Nanobody design against a Paenibacillus DUF4467 domain-containing protein

The starting design is a 117-residue nanobody that rests its three CDR loops and part of its framework on the strands and loops of the target, a DUF4467 domain-containing protein from an unclassified Paenibacillus. All structures and outcomes come from comparing computed interfaces, not from measurement.

Target: MKFLFPVVFLVALTGCVRSDVQSFASNKMINWENRVYMVTDQQVKNTDKLLGTIKLKSDKEKDLNANYSSNFYSVGTAVYSIVGLDYKDSIAIQEDGDKYFKANSNK

Starting design: QVQLQESGGGLVQAGGSLRLSCKASGIAVRSYQMTWYRQAPGKERELVALIRTSGKASTVDSVKGRFTISRDNVQNTVYLEMNNLKPEDTAVYYCNAVDLSLEIQYWGQGTQVTVSS

Backbone model:
């Protein structure tokens, strides 16, 4: 019991692995034009161009490599550009109540 | 049984106008995000315009200022008014209804729009 030496070793390894898995599961992400965007809590009202809609929803990390995918947003959710911002850096994702949230590229 | 029936397509000269209709049965259009897509020969289906359950409308940049999506909740019909048509607007136009919460979609059979020069 007090020789949970594997526990100490597992804590180091599991810390990294669990952190990565929890980070993916807890973040709202979008793959758009082969860039991964992280959705923030920042609302925007100055949307510009309708860029398209989400085409695939999956909670599997490997599937987030598919273009126009998300781990959170349903198929059909609209994506917009933001006035004055380059869509390669930031986009807006539609949510209920005509709300839009800024999502930033993590490159 | 849910059906979306598009109509109003046809042959038109460049610079002309058309109004497409999407008549719904089995659902109320006011309760769905309604979307127009189009597909030209040899190309993938692309988004044109959408109208949200709130009634807020959006169009893609390539048709902004020329196309307008609207909704009539009494007639249970969604429209796409297309002005200043160009040969590149030639495509089959599809109506789509989406419930984002239930992840349900319905598609129409499409209506052909052909714009000649």
């Amino acid at each position: 019991m007090k020789f949970l030496f594997p526990v100490v070793f597992l804590v180091a390894l599991t810390g990294c692995v669990r952190s990565d898995v929890q980070s993916f599961a807890s973040n709202k992400m979008i793959n758009w034009e082969n860039r991964v965007y992280m959705v923030t809590d920042q609302q925007v009202k100055n949307t510009d161009k309708l860029l398209g809609t989400i085409k695939l929803k999956s909670d599997k990390e490997k599937d987030l490599n598919a273009n126009y995918s998300s781990n959170f947003y349903s198929v059909g959710t609209a994506v917009y550009s933001i006035v004055g911002l380059d869509y390669k850096d930031s986009i807006a994702i539609q949510e209920d109540g005509d709300k839009y949230f800024k999502a930033n590229s993590n490159k | 049984q849910v059906q979306l029936q598009e109509s109003g397509g046809g042959l038109v000269q460049a610079g002309g106008s058309l109004r497409l209709s999407c008549k719904a049965s089995g659902i109320a259009v006011r309760s769905y995000q309604m979307t127009w897509y189009r597909q030209a020969p040899g190309k993938e289906r692309e988004l044109v315009a959408l109208i949200r359950t709130s009634g807020k409308a959006s169009t893609v940049d390539s048709v902004k200022g020329r196309f307008t999506i609207s909704r009539d909740n009494v007639q249970n019909t969604v429209y796409l008014e297309m002005n200043n048509l160009k040969p590149e607007d030639t495509a089959v136009y599809y109506c789509n209804a989406v419930d984002l919460s239930l992840e349900i979609q319905y598609w129409g059979q499409g209506t052909q729009v052909t714009v000649s020069s």

Numbering is sequential along each chain, not an antibody scheme. The binder's framework and CDR2 cover target L50, CDR2 also reaches target Y80, Q94, D98 and Y100, and CDR3 lies along target S74 to T77. Each step changes the binder and is compared with the reference, the best design so far.

Problem: V98 in CDR3 grazes target V75. How does V98E fare against the reference?

Solution: It is predicted to fare far worse, with no reliable pose. A charge may be costly beside the nonpolar valine. The start remains the reference.

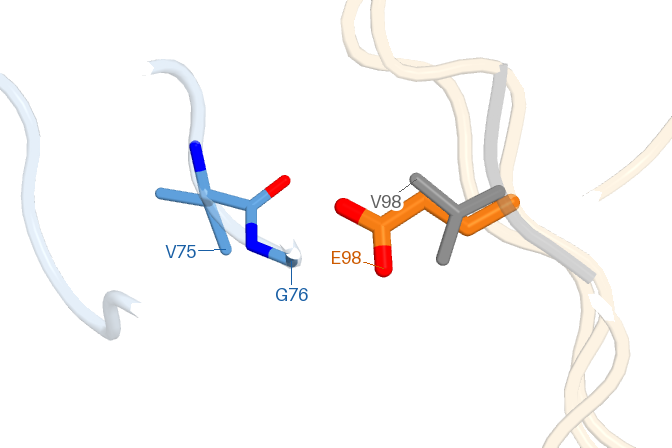
V98E near target V75 and G76, with the old side chain gray, the new one orange and target residues blue. These views use one predicted model apiece and draw its polar contacts as dashes; only those that persist from model to model count as bonds in the text.

Problem: In CDR2, binder L50 touches target L50, while R52 pairs with target D98 and contacts Q94 and Y100. CDR3's L100 lies against target S74, G76 and T77. What happens to affinity with L50Y, R52H and L100H?

Solution: Predicted affinity falls sharply, and the binder cannot be placed confidently. Three contact sites change together, so none can be blamed alone.

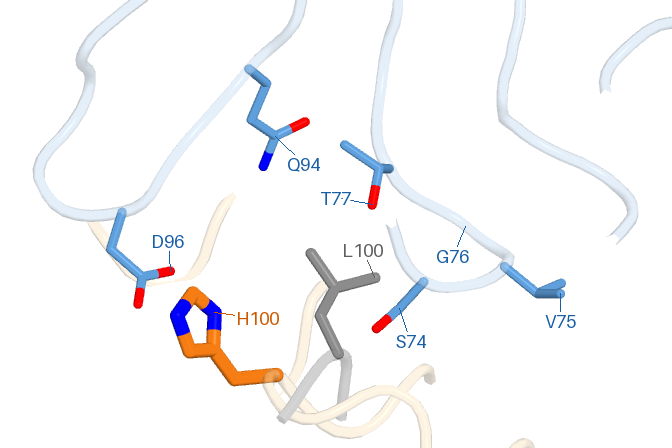
L100H, overlaid on the reference pose, near target S74 to T77.

Problem: In CDR2, S58 touches target L50 and hydrogen-bonds to target Y80, while T59 brushes target L50. Do S58T and T59Y improve or worsen binding?

Solution: They greatly worsen predicted binding, leaving the pose uncertain. Threonine keeps a hydroxyl, but its extra methyl may crowd the site. The tyrosine could also be responsible.

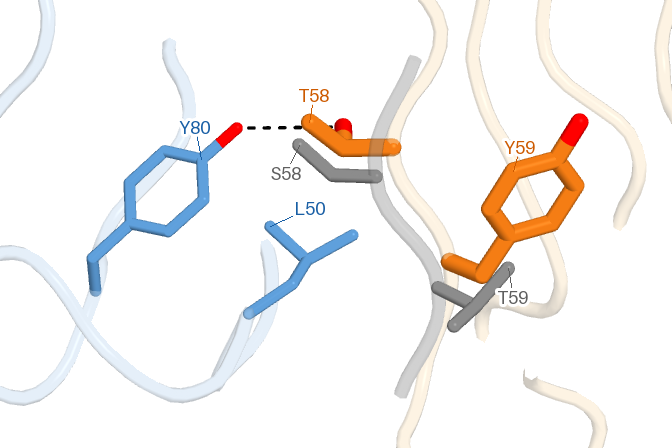
S58T and T59Y beside target L50 and Y80.

Problem: Binder L50 and S58 both meet target L50, and CDR2's S54 hydrogen-bonds to target D98. How does a variant with L50R, S54D and S58T fare?

Solution: It fares far worse in the prediction, without a dependable pose. Arginine brings charge to a nonpolar contact, aspartate may repel target D98, and threonine adds bulk. Any could contribute.

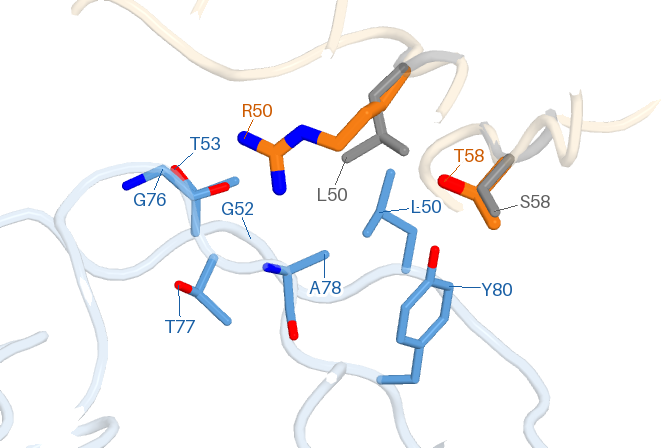
L50R and S58T, overlaid on the reference pose, near target L50, A78 and Y80.

Problem: Binder R52 and K56 both contact target D98, and S58 bonds to target Y80. What do R52K, K56G and S58Y do to affinity?

Solution: Expected affinity drops steeply, and no convincing pose emerges. Tyrosine may be too large for position 58, though the shorter cation at 52 and the lost side chain at 56 are also suspects.

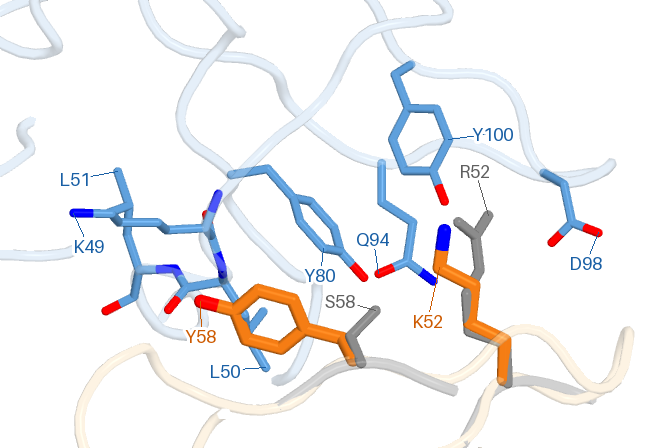
R52K and S58Y, overlaid on the reference pose, near target L50, Y80 and D98.

Problem: Q105 in CDR3 makes only glancing contact with target V75. Does Q105H help or hurt binding?

Solution: It improves predicted binding and becomes the reference. Histidine rests against target V75 and hydrogen-bonds to its backbone, probably because the ring offers both a flat face and polar nitrogens.

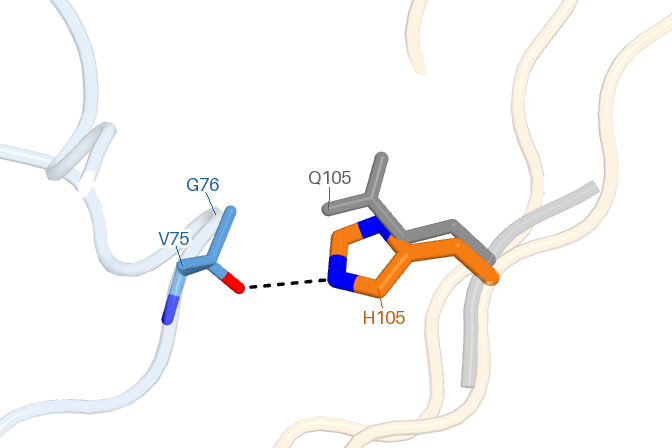
Q105H beside target V75 and G76.

Problem: Binder R52 now contacts target Q94, E95, D98 and Y100, and T59 skims target L50. CDR3's E103 forms a salt bridge with target K57 and bonds to target S74. How does the combination R52E, T59E and E103D fare?

Solution: It is predicted to fare better, and all three changes enter the reference. E52 hydrogen-bonds to target Y80, Q94 and Y100, while binder K56 gains a bond to target T47 and lies against both tyrosines. E59 still only skims, D103 loses its salt bridge, and S54 loses its bond to target D98. The network around E52 plausibly outweighs the losses, but no change is isolated.

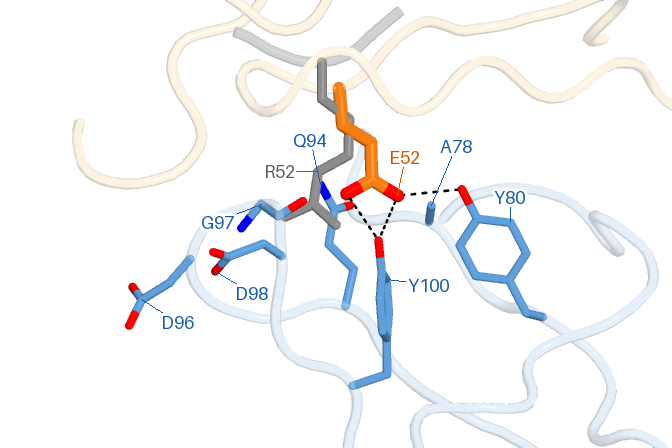
R52E among target Y80, Q94, D98 and Y100.

Problem: Binder E52, K56 and S58 all contact target Y80, and the first two also meet target Y100. How does affinity respond to E52D, K56S and S58V?

Solution: Modelled affinity falls sharply, with no trustworthy pose. Aspartate and serine may be too short to reach the tyrosines, and branched valine may crowd position 58.

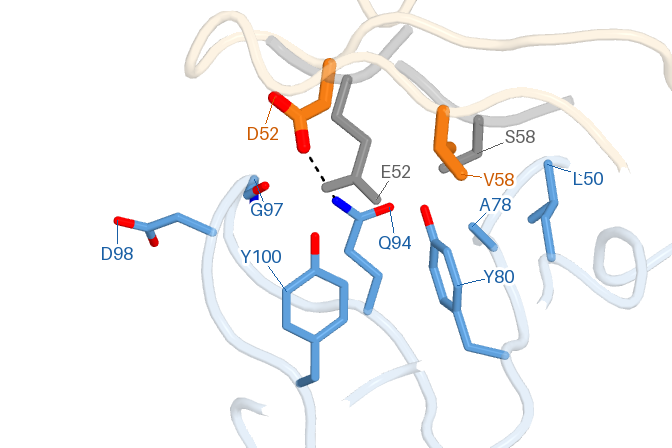
E52D and S58V near target L50, Y80, Q94 and Y100.

Problem: Binder S54 grazes target G97 and D98. L100 covers target G76 and T77 and makes a backbone hydrogen bond with target S74. Do S54H and L100S improve or worsen binding?

Solution: They worsen predicted binding greatly. H54 bonds to the backbone of target G97 and touches D98, but S100 keeps only faint contact with target S74. Losing the leucine's packing is the likelier cause.

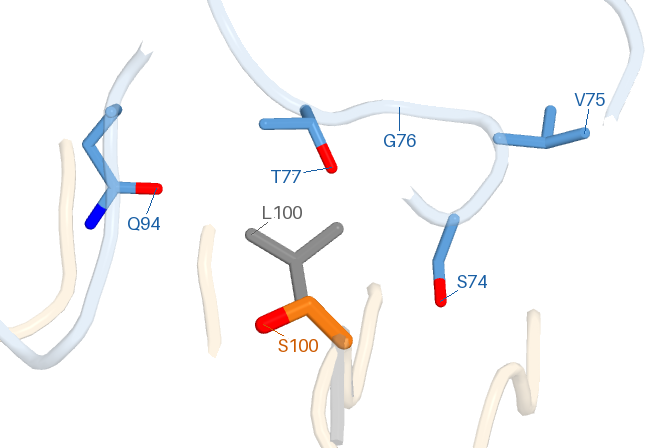
L100S beside target S74 to T77.

Problem: CDR1's Q33 hydrogen-bonds to target Q94 and the G76 backbone. Binder E59 brushes target L50, and L100 covers target G76 and T77. How does a variant with Q33S, E59N and L100G fare?

Solution: It fares far worse in the model and sits differently. S33 makes a backbone bond with target G84, G100 does so with target N46 and V83, and N59 has no stable partner. Trimming two contact side chains probably undermines the original pose.

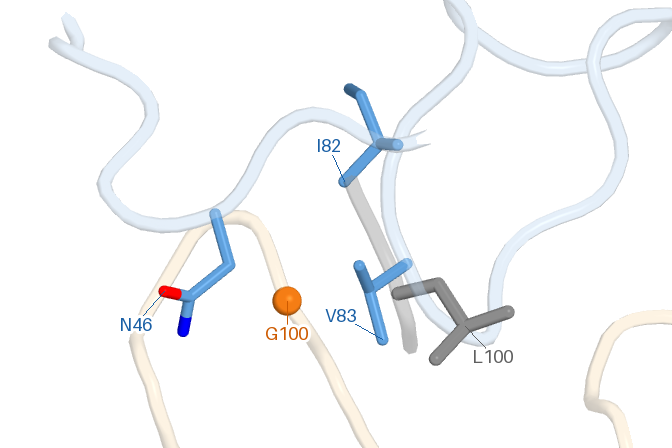
L100G near target N46, I82 and V83, with the old binder overlaid on the new pose.

Problem: D99 in CDR3 has no stable target contact. What happens to affinity with D99N?

Solution: Predicted affinity holds about steady, and the reference stays. Asparagine also finds no partner, so the lost charge seems unimportant.

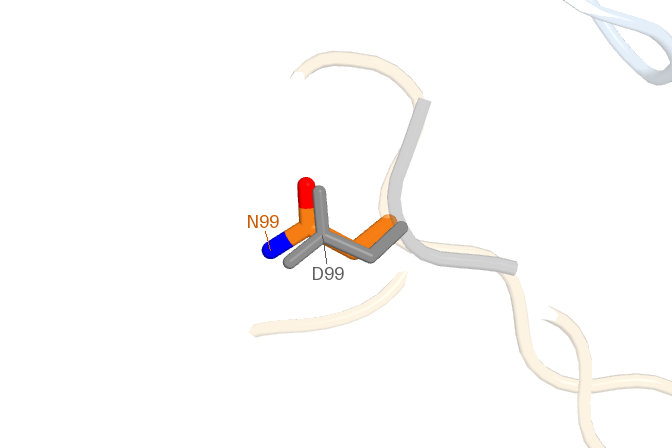
D99N, with no target residue close enough to show.

Problem: S101 in CDR3 likewise lacks a lasting contact. Does S101R help or hurt binding?

Solution: Neither; it looks neutral in the prediction and is not kept. Arginine makes no stable contact either, presumably remaining in solvent.

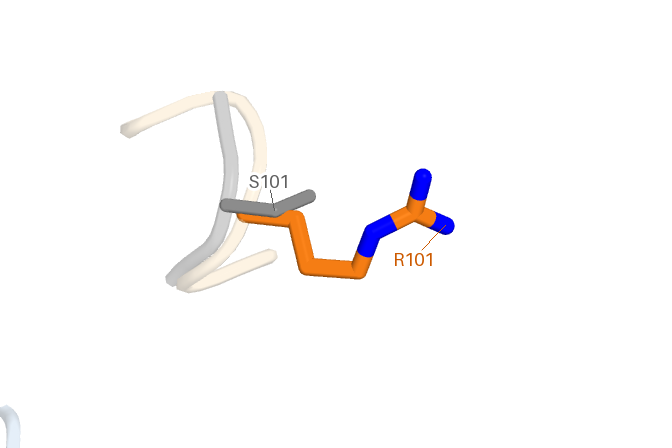
S101R, with no target residue close enough to show.

Problem: Binder S58 touches target L50 and bonds to Y80, while D103 grazes target S74 and V75. How does the pair S58A and D103E fare?

Solution: It is predicted to fare better and becomes the reference. A58 gives up the hydrogen bond but still touches target L50. The longer E103 regains the salt bridge with target K57 and rests on S74. The bridge may drive the gain, although alanine could also suit its nonpolar neighbor.

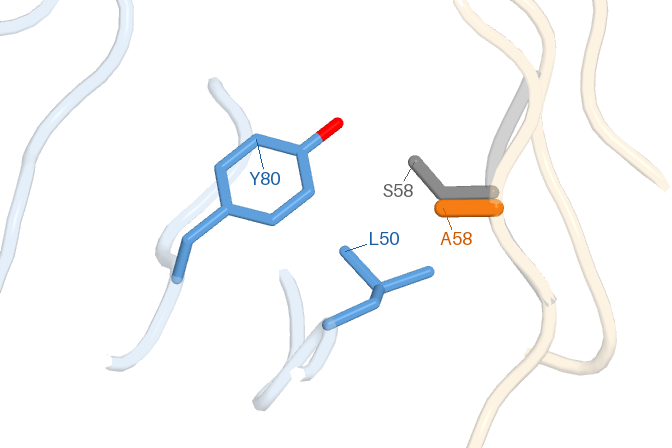
S58A beside target L50 and Y80.

Problem: Binder L100 still covers target G76 and T77 and makes its backbone bond with S74. What does L100H alone do to affinity?

Solution: Predicted affinity falls, so leucine stays. Histidine contacts the same three residues and binder L50 gains contact with target A78, but binder Q33 and E52 both lose their bonds to target Q94. The ring may fit less well and disturb that network.

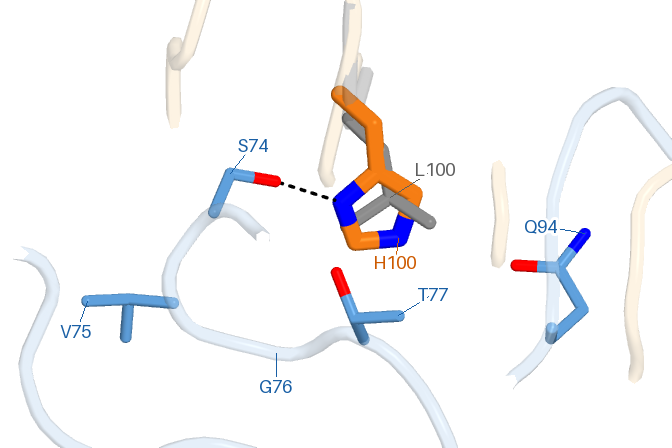
L100H near target S74 to T77 and Q94.

Problem: Binder L50 rests against target L50. Does L50W improve or worsen binding?

Solution: It greatly worsens predicted binding, and no reliable pose remains. Tryptophan is hydrophobic too, so its size is the probable obstacle.

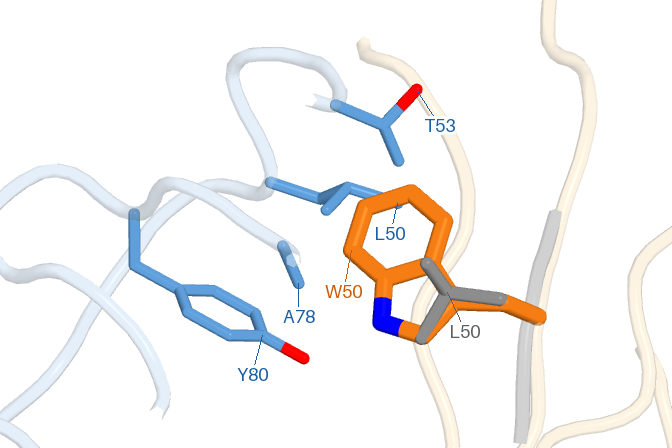
L50W, overlaid on the reference pose, near target L50, T53, A78 and Y80.

Problem: Binder L50 meets target L50, and E52 bonds to target Y80, Q94 and Y100. How does a variant with L50F and E52Q fare?

Solution: It is predicted to fare far worse, with an uncertain pose. Phenylalanine may crowd the leucine contact, and glutamine trades a charged acceptor for a neutral amide. Their effects cannot be separated.

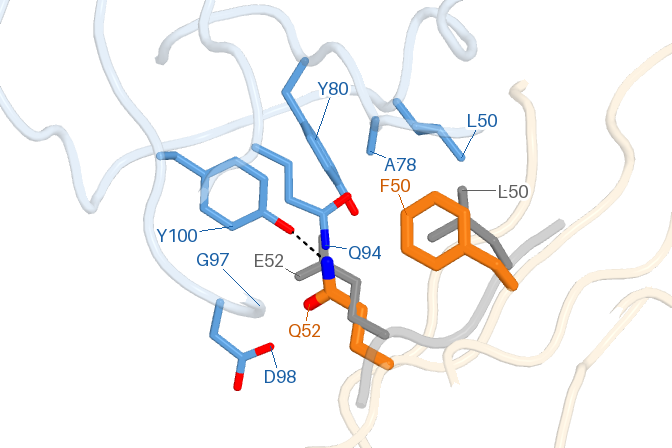
E52Q and L50F near target L50, Y80, Q94 and Y100.

The best design carries R52E, S58A, T59E and Q105H. It is predicted to bind far better than the start, with a confidently modelled interface.

Final design: QVQLQESGGGLVQAGGSLRLSCKASGIAVRSYQMTWYRQAPGKERELVALIETSGKAAEVDSVKGRFTISRDNVQNTVYLEMNNLKPEDTAVYYCNAVDLSLEIHYWGQGTQVTVSS

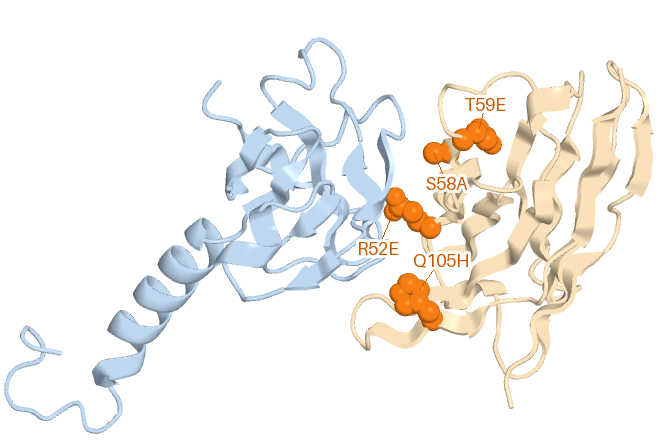
The final complex, with the target pale blue, the binder pale orange and side chains that differ from the start as orange spheres.

The predictions favor compact nonpolar side chains around target L50, supplied by binder L47, L50, A58 and V60. Beside them, they favor glutamate at binder 52 to accept hydrogen bonds from target Y80, Q94 and Y100, supported by binder Q33 and K56. Along target S74 to T77, they prefer leucine at binder 100 and histidine at 105. Binder D61 and E103 supply acids long enough to reach target K49 and K57, while positions 99 and 101 tolerate the changes tried.

The predictions disfavor tryptophan at binder 50, glutamate at 98 and histidine at 100. Less certainly, since these changes came in groups, they argue against other bulky residues at 50, anything larger than serine at 58, and tiny side chains at 100.